Substitutions in an antibody Fv modelled against a bacterial acyl-CoA thioester hydrolase

The target, a bacterial acyl-CoA thioester hydrolase: MSVHRVRGVVAFHETDASGLYHYTNALKWAENAEHVLYRSVGLPVAGFPRRTVRASFERPLADGAEYVVELRVEALGNTSITYGWRILEAEHVAVSGAHTVVHLDDSGKPCRVPDVLRAVLRDLMDDPA

The starting antibody Fv: VH: QVQLQESGPGLVAPSQSLSITCTVSGFSLTRYDVNWVRQPPGKGLEWLGMIYSYGSTAYNSALKSRLSISKDNSKSQVFLKMNSLHTDDTARYYCARGSFSKLNYWGQGTTLTVSS VL: DIVLTQSPASLSASVGETVTITCRASGNIGFNLAWYQQKQGKSPQLLVYSADRLADGVPSRFSGSGSGTQYSLKINSLQPEDFGSYYCQHFSSYPYTFGGGTKLEIK

Predicted structure:
């Protein structure tokens, strides 16, 4: 299984008064990593709304901390994708999560995940069919 | 189909070095991480370390001074080297393919006995 | 290092019973925990990953639960083929330690 990796640095505006990241930014960083995949195949990032989100906030990240988002595909349906992800500082998991998105057409109706994206997603699955 | 197979020397004297080879098939070492785990006779499992698809390694800190993990992607082989063997290193040694939350494919393991 | 404490160390039960095995972590590992079954003389086999997700091909009588520091593996309606040893493992930080194991014997 390939793991999709996106590096980042905690920005000051992503922290609260404690100097630690506000937890909602972890969800944004995971979504950002997902959007890199869509852009890589020429797809717009719109049209993939979240249906479910699961996250565990295990360790804090301070202003200026370097992190890596690791993203994989846990399930690939006809119209849906479940991503699993984790955010590491060095060798230490700070946040773990998963989210499911549904692909929508221009009228807002669920439709098949495009084949060009499916090829990329299969490389991120543990046991592709 | 995914397969992993360990091969090693079987019997080694104390203070010598061990080299165990994990030969894989059905997947590429450029895409998957491989872990090493051992199990002493009648005892539990001990994680030894791993090598990432991109070549970086991580080790159990208790054993780090004696362990080295490397691979040859073109030969589909992962290598475990351990120096300064003790009788306590007697165990069955496994390689396993996994992701960051599971080890889902295991080799059959190979037994190492360390005795004089 | 994060220590995983499994309990009980051994357990005897009859076919048809429901059993629960626990794993307690010395620090927060979120849902970064897997369960394995190991039959005598065989390699471990994955049962559960990410604390509560059943691996492919594992019977639905197995289930995992927990997060943070407390985890359980439950086996409903125990079958003869379920005897063996069970291990938990975490993936939060190196080393990716295993629990001490639970030996399940069928009466």
């Amino acid at each position: 299984m390939s793991v999709h990796r996106v590096r980042g640095v905690v920005a000051f505006h992503e922290t609260d008064a404690s100097g630690l990241y506000h937890y909602t930014n972890a969800l944004k960083w995971a979504e950002n990593a997902e959007h890199v995949l869509y852009r890589s195949v020429g797809l717009p990032v719109a049209g993939f709304p979240r249906r479910t989100v699961r996250a565990s906030f295990e360790r804090p990240l301070a202003d200026g901390a370097e992190y890596v988002v690791e993203l994989r595909v846990e399930a690939l349906g006809n119209t849906s994708i479940t991503y699993g992800w984790r955010i590491l500082e060095a060798e230490h998991v700070a946040v773990s999560g998963a989210h499911t998105v549904v692909h929508l057409d221009d009228s807002g109706k669920p439709c098949r995940v495009p084949d060009v994206l499916r090829a990329v997603l299969r490389d991120l699955m543990d046991d592709p069919a | 189909q995914v397969q992993l197979q360990e091969s090693g020397p079987g019997l080694v004297a104390p203070s010598q070095s061990l080299s165990i080879t994990c030969t894989v098939s059905g997947f590429s070492l450029t895409r998957y991480d491989v872990n090493w785990v051992r199990q002493p006779p009648g005892k539990g499992l001990e994680w030894l370390g791993m090598i990432y698809s991109y070549g970086s390694t991580a080790y159990n800190s208790a054993l780090k001074s004696r362990l080295s993990i490397s691979k040859d992607n073109s030969k589909s082989q992962v290598f475990l080297k351990m120096n300064s063997l003790h009788t306590d290193d007697t165990a069955r040694y496994y390689c396993a393919r996994g992701s960051f939350s599971k080890l889902n494919y295991w080799g059959q393991g190979t037994t190492l006995t360390v005795s004089s | 290092d994060i220590v995983l404490t499994q309990s009980p160390a051994s357990l005897s039960a009859s076919v048809g019973e429901t059993v629960t095995i626990t794993c307690r972590a010395s620090g927060n590992i979120g849902f970064n925990l897997a369960w394995y079954q190991q039959k005598q003389g065989k390699s471990p086999q994955l049962l559960v990953y990410s604390a509560d997700r059943l691996a492919d091909g594992v019977p639905s009588r197995f289930s995992g639960s927990g997060s943070g520091t407390q985890y359980s593996l439950k086996i409903n309606s125990l079958q003869p083929e379920d005897f063996g040893s069970y291990y938990c493992q975490h993936f939060s930080s190196y080393p990716y330690t295993f629990g001490g194991g639970t030996k399940l014997e069928i009466k």

The site spanned a set of target strands bearing both basic residues (R5, R54, R72, R86) and acidic ones (E70, E74). It also took in the loop residues E58 and E91, the N-terminus, and an acidic stretch near the C-terminus containing D123, D126 and D127. All structures and binding effects were computed, not measured, and may be mistaken.

Binder residues are marked HC (heavy chain) or LC (light chain), and unmarked residues belong to the target. Numbering runs sequentially along each chain and follows no antibody scheme. Each variant was made from, and compared with, the working design, meaning the best design up to that point.

1. LC G30T replaced a CDR-L1 glycine that only grazed S56 and E58. The computed verdict was a probable large loss of affinity, and the starting design was retained. The variant could not be placed on the target with confidence, so its contacts were unknown. A branched side chain may have found no room, or the loop may have needed a backbone shape that glycine adopts most easily.

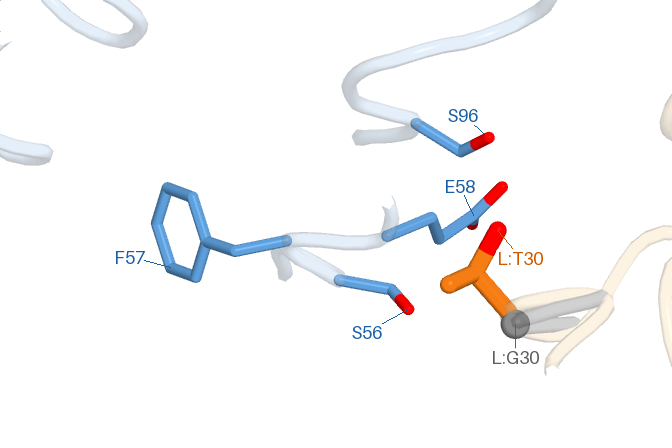
LC G30T is laid onto the earlier design's pose near S56, E58 and S96, with the old residue gray, the new one orange and target residues blue. The close-ups each come from a single predicted structure, whose polar contacts are dashed; the discussion ignores those that don't recur across predictions.

2. HC Y32F removed the hydroxyl from a CDR-H1 tyrosine that lay against M1 and hydrogen-bonded to its backbone. With this substitution, the binder was predicted to grip the target better, and the variant became the working design. The phenylalanine rested on both M1 and D126, while HC S99 lost its contact with M1. The hydrogen bond was apparently dispensable, perhaps because a ring with no hydroxyl to satisfy could settle more freely between the target's two ends.

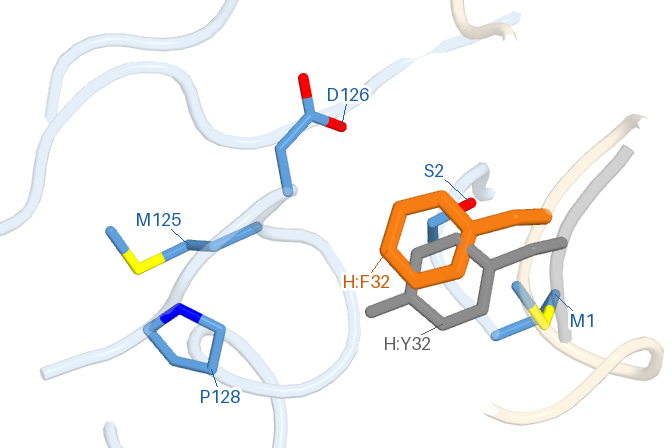
HC Y32F is shown with M1, S2, M125, D126 and P128.

3. HC S99T added a methyl group to a CDR-H3 serine that, in the working design, hydrogen-bonded to R72 and D126. According to the prediction, the binder became better at holding the target, and the substitution was carried forward. The threonine lay against R72 and made neither hydrogen bond. Close contact with the long arginine side chain may have been worth more than polar bonds for which water could compete.

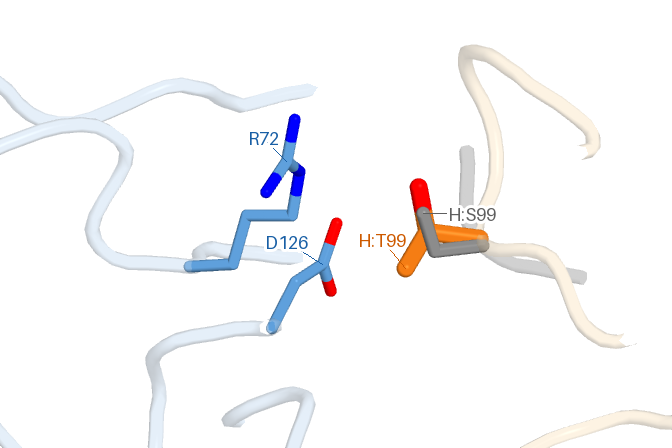
HC S99T is shown with R72 and D126.

4. LC Y49D put an acid in place of a framework tyrosine that had no lasting contact with the target. The complex was expected to form less readily after this change, which was dropped. The aspartate did form a salt bridge with R72, but LC R53 now lay near that same positive charge. Among other shifts, HC R31 lost its contact with M1, and HC F32 with D126. The new ion pair probably failed to repay these disturbances.

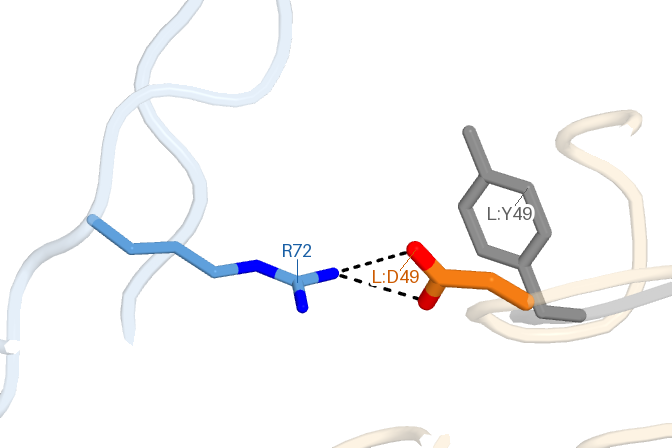
LC Y49D appears beside R72.

5. HC Y105N shortened a CDR-H3 residue that both leaned on D127 and hydrogen-bonded to it. Set against the working design, the variant showed inferior predicted binding and was not kept. The asparagine made no persistent contact. Although an amide can donate a hydrogen bond to a carboxylate, this one presumably lacked the reach and broad surface of tyrosine.

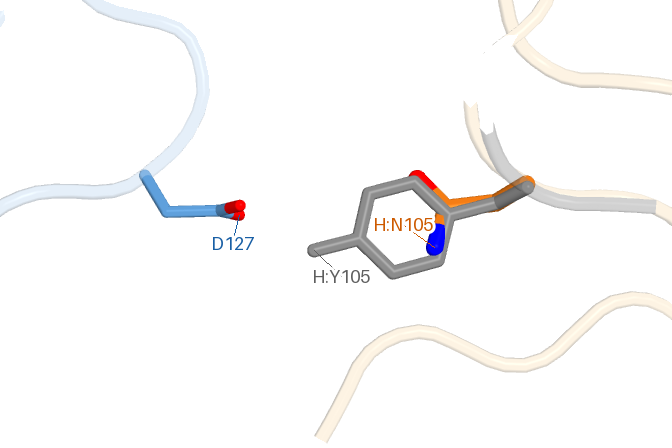
HC Y105N is drawn with D127.

6. HC Y52D introduced a negative charge into CDR-H2, where the tyrosine had no steady partner on the target. The model pointed to a probable loss of affinity, so the tyrosine stayed. The aspartate found no partner either. Elsewhere, HC K102 gained contact with D126 and LC Y96 bonded to R86, but LC S92 lost its backbone bond to V93 and LC Y94 left E91. Repulsion from nearby target acids could have shifted the interface.

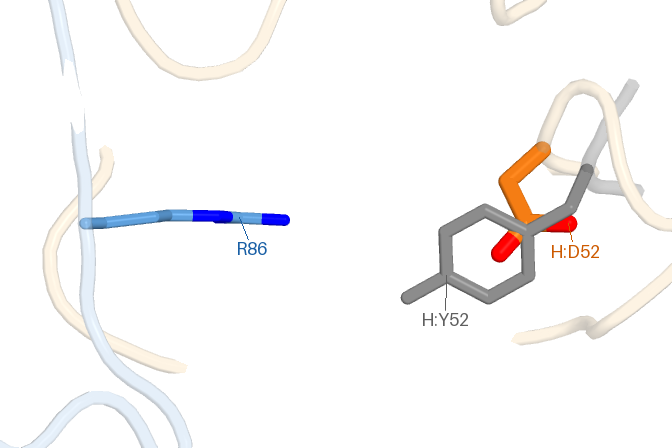
HC Y52D is shown with R86.

7. HC Y52R replaced the same unengaged tyrosine with a long, positively charged side chain. With arginine there, the modelled binder gripped the target better, and this became the working design. The arginine formed salt bridges with E70 and E91, and LC Y96 gained a hydrogen bond to R86. Attraction to the two acids seemingly outweighed the nearness of the like-charged R5 and R86. A preference for positive charge here would also account for the result with aspartate.

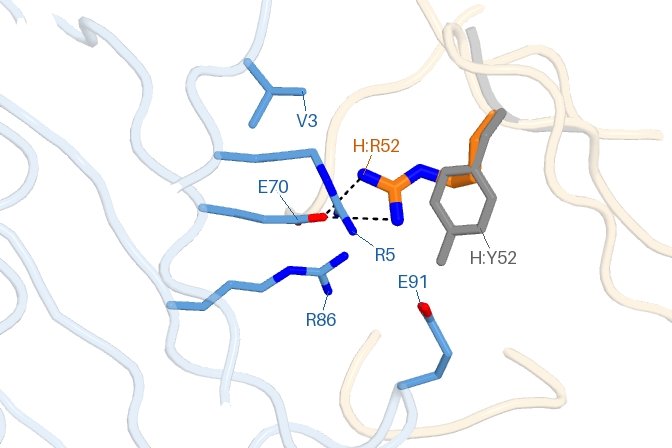
HC Y52R appears among V3, R5, E70, R86 and E91.

8. LC F91L exchanged a CDR-L3 ring, in only glancing contact with R86 and V93, for a smaller aliphatic group. The prediction made the binder worse at holding the target, and the phenylalanine was retained. The leucine's backbone bonded to R86, and new contacts appeared at A55 and E58. However, LC S92, LC S93 and LC Y94 lost their respective holds on V93, H92 and E91. The ring probably served to brace the loop for its neighbours.

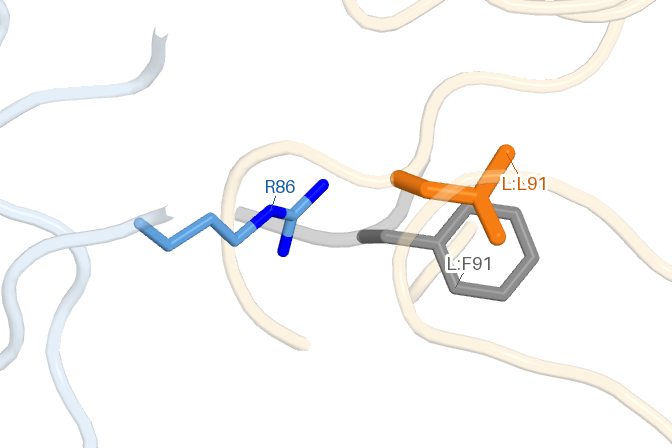
LC F91L is drawn with R86.

9. HC S101G removed the side chain of a CDR-H3 serine that made no sustained contact with the target. The complex was expected to form about as readily as before, and the working design was left unchanged. The glycine was likewise unengaged. Contacts elsewhere were traded, with hydrogen bonds gained at M125 and E91 and interactions lost at D123, D126 and R72. The serine side chain seemed to contribute little.

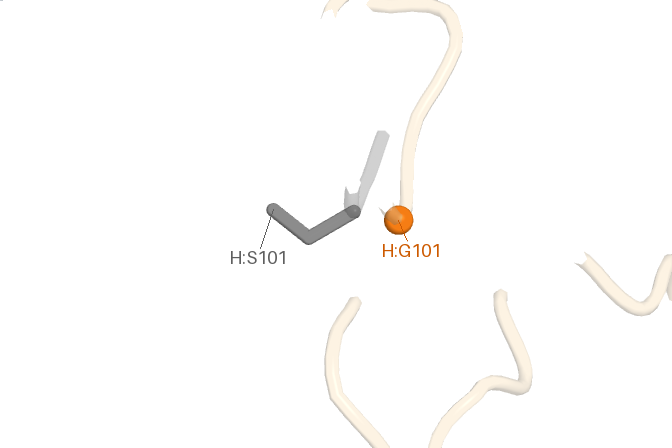
HC S101G is shown with no target residue close enough to be drawn.

10. HC Y54V replaced a CDR-H2 tyrosine that lay against R5 and hydrogen-bonded to it. Compared with the working design, the variant was computed to bind less well and was set aside. The valine merely brushed M1. HC R52 was no longer close to the like charge of R86, but any relief apparently fell short of what the ring and hydroxyl had offered R5.

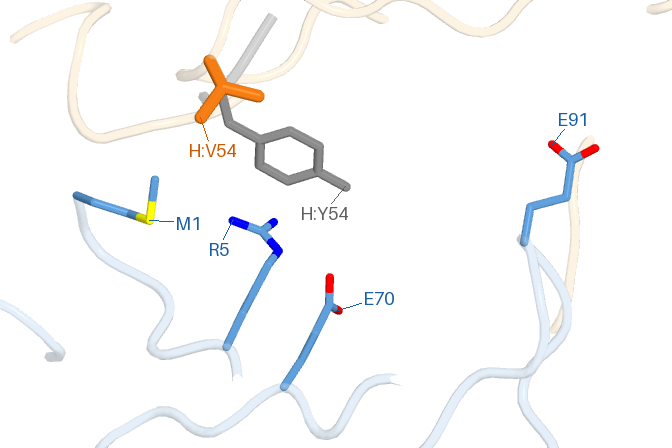
HC Y54V appears with M1, R5, E70 and E91.

11. LC D52T neutralized a CDR-L2 aspartate that formed a salt bridge with R54. The predicted result was a probable fall in affinity, and the aspartate was kept. The threonine had no stable contact with the target. Contacts around M1 and S2 were rearranged, and HC R52 lost its bridge to E91. The missing ion pair with R54 was the simplest explanation, though the distant changes may have added to the cost.

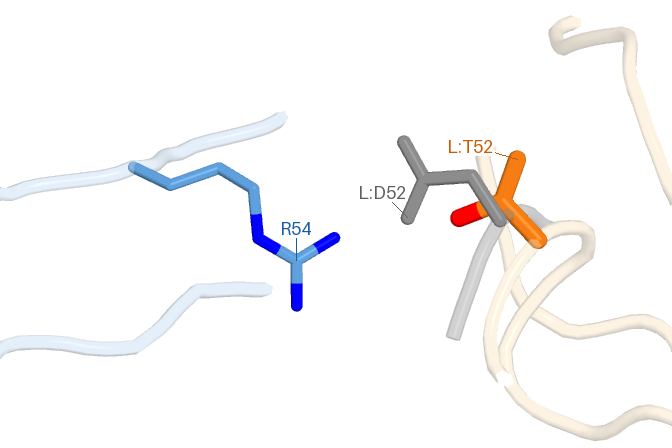
LC D52T is shown beside R54.

12. LC N32D turned a CDR-L1 amide, hydrogen-bonded to E58 and S96, into an acid of nearly the same shape. With this change, the binder was predicted to grip the target far worse, and it was discarded. No reliable bound arrangement emerged. The earlier contacts suggested a cause: asparagine can donate a hydrogen bond to E58, whereas a charged aspartate cannot and would repel it.

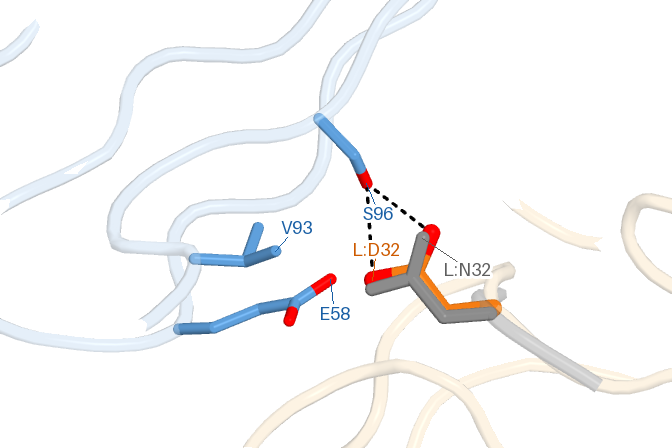
LC N32D is drawn with E58, V93 and S96.

13. HC R31Y altered a CDR-H1 arginine that touched M1 and D123, bonded through its backbone to S2, and donated hydrogen bonds to the backbones of R122 and D123. According to the calculation, the variant was worse at holding the target, so the arginine remained. The tyrosine lay against M1, S2 and D123 and made a backbone bond to R72, but the former hydrogen bonds were gone, and HC Y105 released D127. Contacts gained by other HC residues probably could not replace this anchorage near the target's two ends.

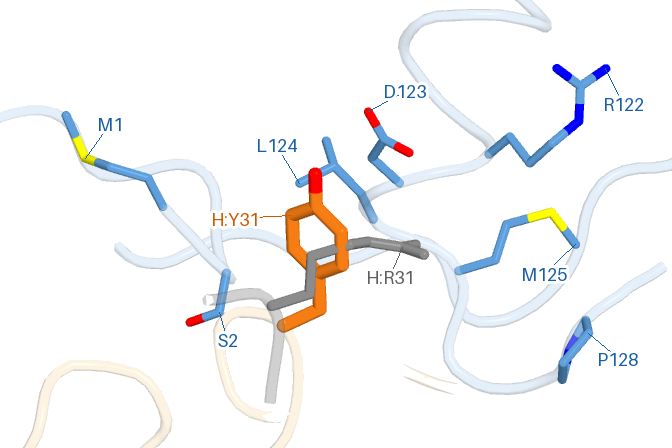
HC R31Y is shown with target residues including M1, S2, R122 and D123.

14. LC Y96D placed an acid in CDR-L3 where the tyrosine hydrogen-bonded to R86. After this substitution, the complex was expected to form far less readily, and the variant was not adopted. The aspartate made no salt bridge with R86, nor any other lasting contact. LC S93 also left H92, although contacts appeared at D126, A55 and E58. The side chain was probably too short to reach the arginine and may have left an unpaired charge in the interface.

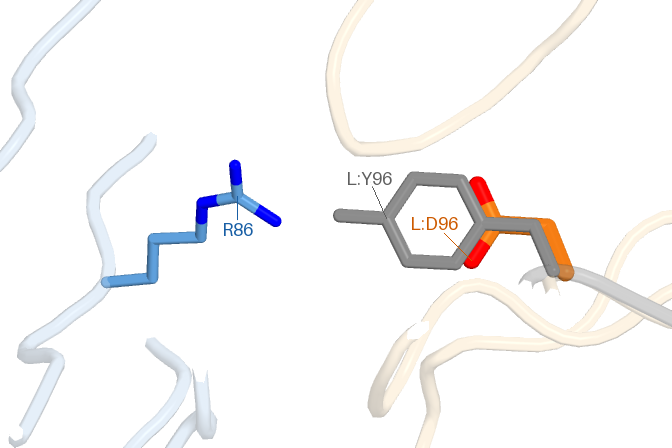
LC Y96D appears with R86.

15. HC T99N put an amide in place of the CDR-H3 threonine that rested on R72. Set against the working design, the variant was essentially indistinguishable in predicted binding, and threonine was retained. The asparagine kept the contact with R72 and added a hydrogen bond to D126. Since the less favored serine had also bonded to D126, lying against R72 seemed to be what mattered at this position.

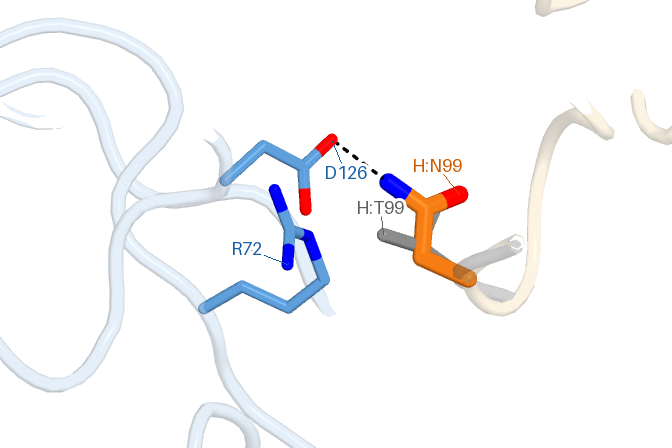
HC T99N is drawn with R72 and D126.

16. LC S92Y enlarged a CDR-L3 serine whose backbone was hydrogen-bonded to the backbone of V93. The model indicated a probable large loss of affinity, and the serine stayed. The tyrosine lay against E58, but the bond to V93 disappeared, along with the neighbouring contacts at H92 and E91. HC contacts with D127 were also reshuffled. The bulky ring probably pushed the loop away from the target strand.

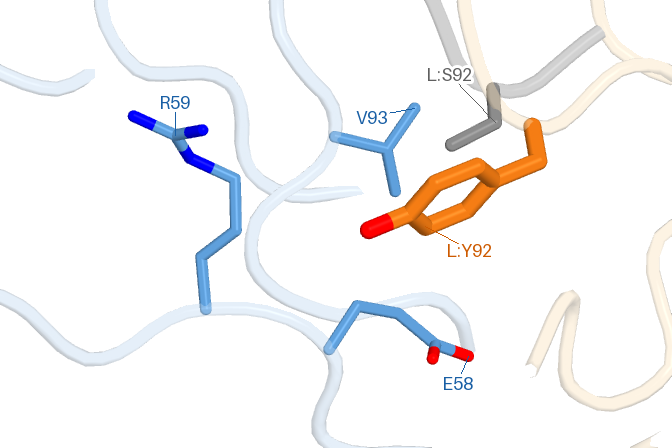
LC S92Y is shown with E58, R59 and V93.

The best design overall was variant 7, which carried HC Y32F, HC S99T and HC Y52R with an unchanged LC. It was predicted to bind far better than the starting design, and its interface was modelled with confidence.

Its sequence: VH: QVQLQESGPGLVAPSQSLSITCTVSGFSLTRFDVNWVRQPPGKGLEWLGMIRSYGSTAYNSALKSRLSISKDNSKSQVFLKMNSLHTDDTARYYCARGTFSKLNYWGQGTTLTVSS VL: DIVLTQSPASLSASVGETVTITCRASGNIGFNLAWYQQKQGKSPQLLVYSADRLADGVPSRFSGSGSGTQYSLKINSLQPEDFGSYYCQHFSSYPYTFGGGTKLEIK

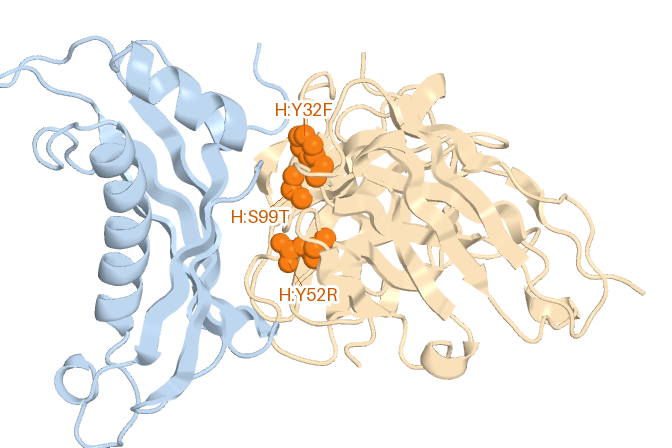
The whole final complex is shown with the target pale blue, the binder pale orange and the side chains that differ from the start as orange spheres.

On the HC, the predictions favored a long positive side chain at position 52 to bridge E70 and E91, and arginine at position 31 to bond to the backbone of R122 and D123. They preferred phenylalanine to tyrosine at HC 32, and threonine or asparagine at HC 99 to lie against R72. Tyrosines at HC 54 and HC 105 supplied both surface and hydrogen bonds to R5 and D127, respectively. HC F100 covered a broad patch that included V3, R72 and W85, while HC R97 and HC K102 paired with D127 and D126, but these positions were never varied.

On the LC, the predictions favored glycine at position 30, a neutral hydrogen-bond donor at 32 facing E58, and an acid at 52 facing R54. CDR-L3 fared best with a ring at LC 91, a small residue at LC 92 that allowed backbone pairing with V93, and a tyrosine at LC 96 long enough to reach R86.

The largest predicted penalties came from added bulk at LC 30 or LC 92 and from aspartate at LC 32 or LC 96. Every newly introduced aspartate was disfavored despite the site's several arginines, as was every exchange of an aromatic ring for a short side chain. A new charge was favored only where it reached opposite charges and left the surrounding contacts intact.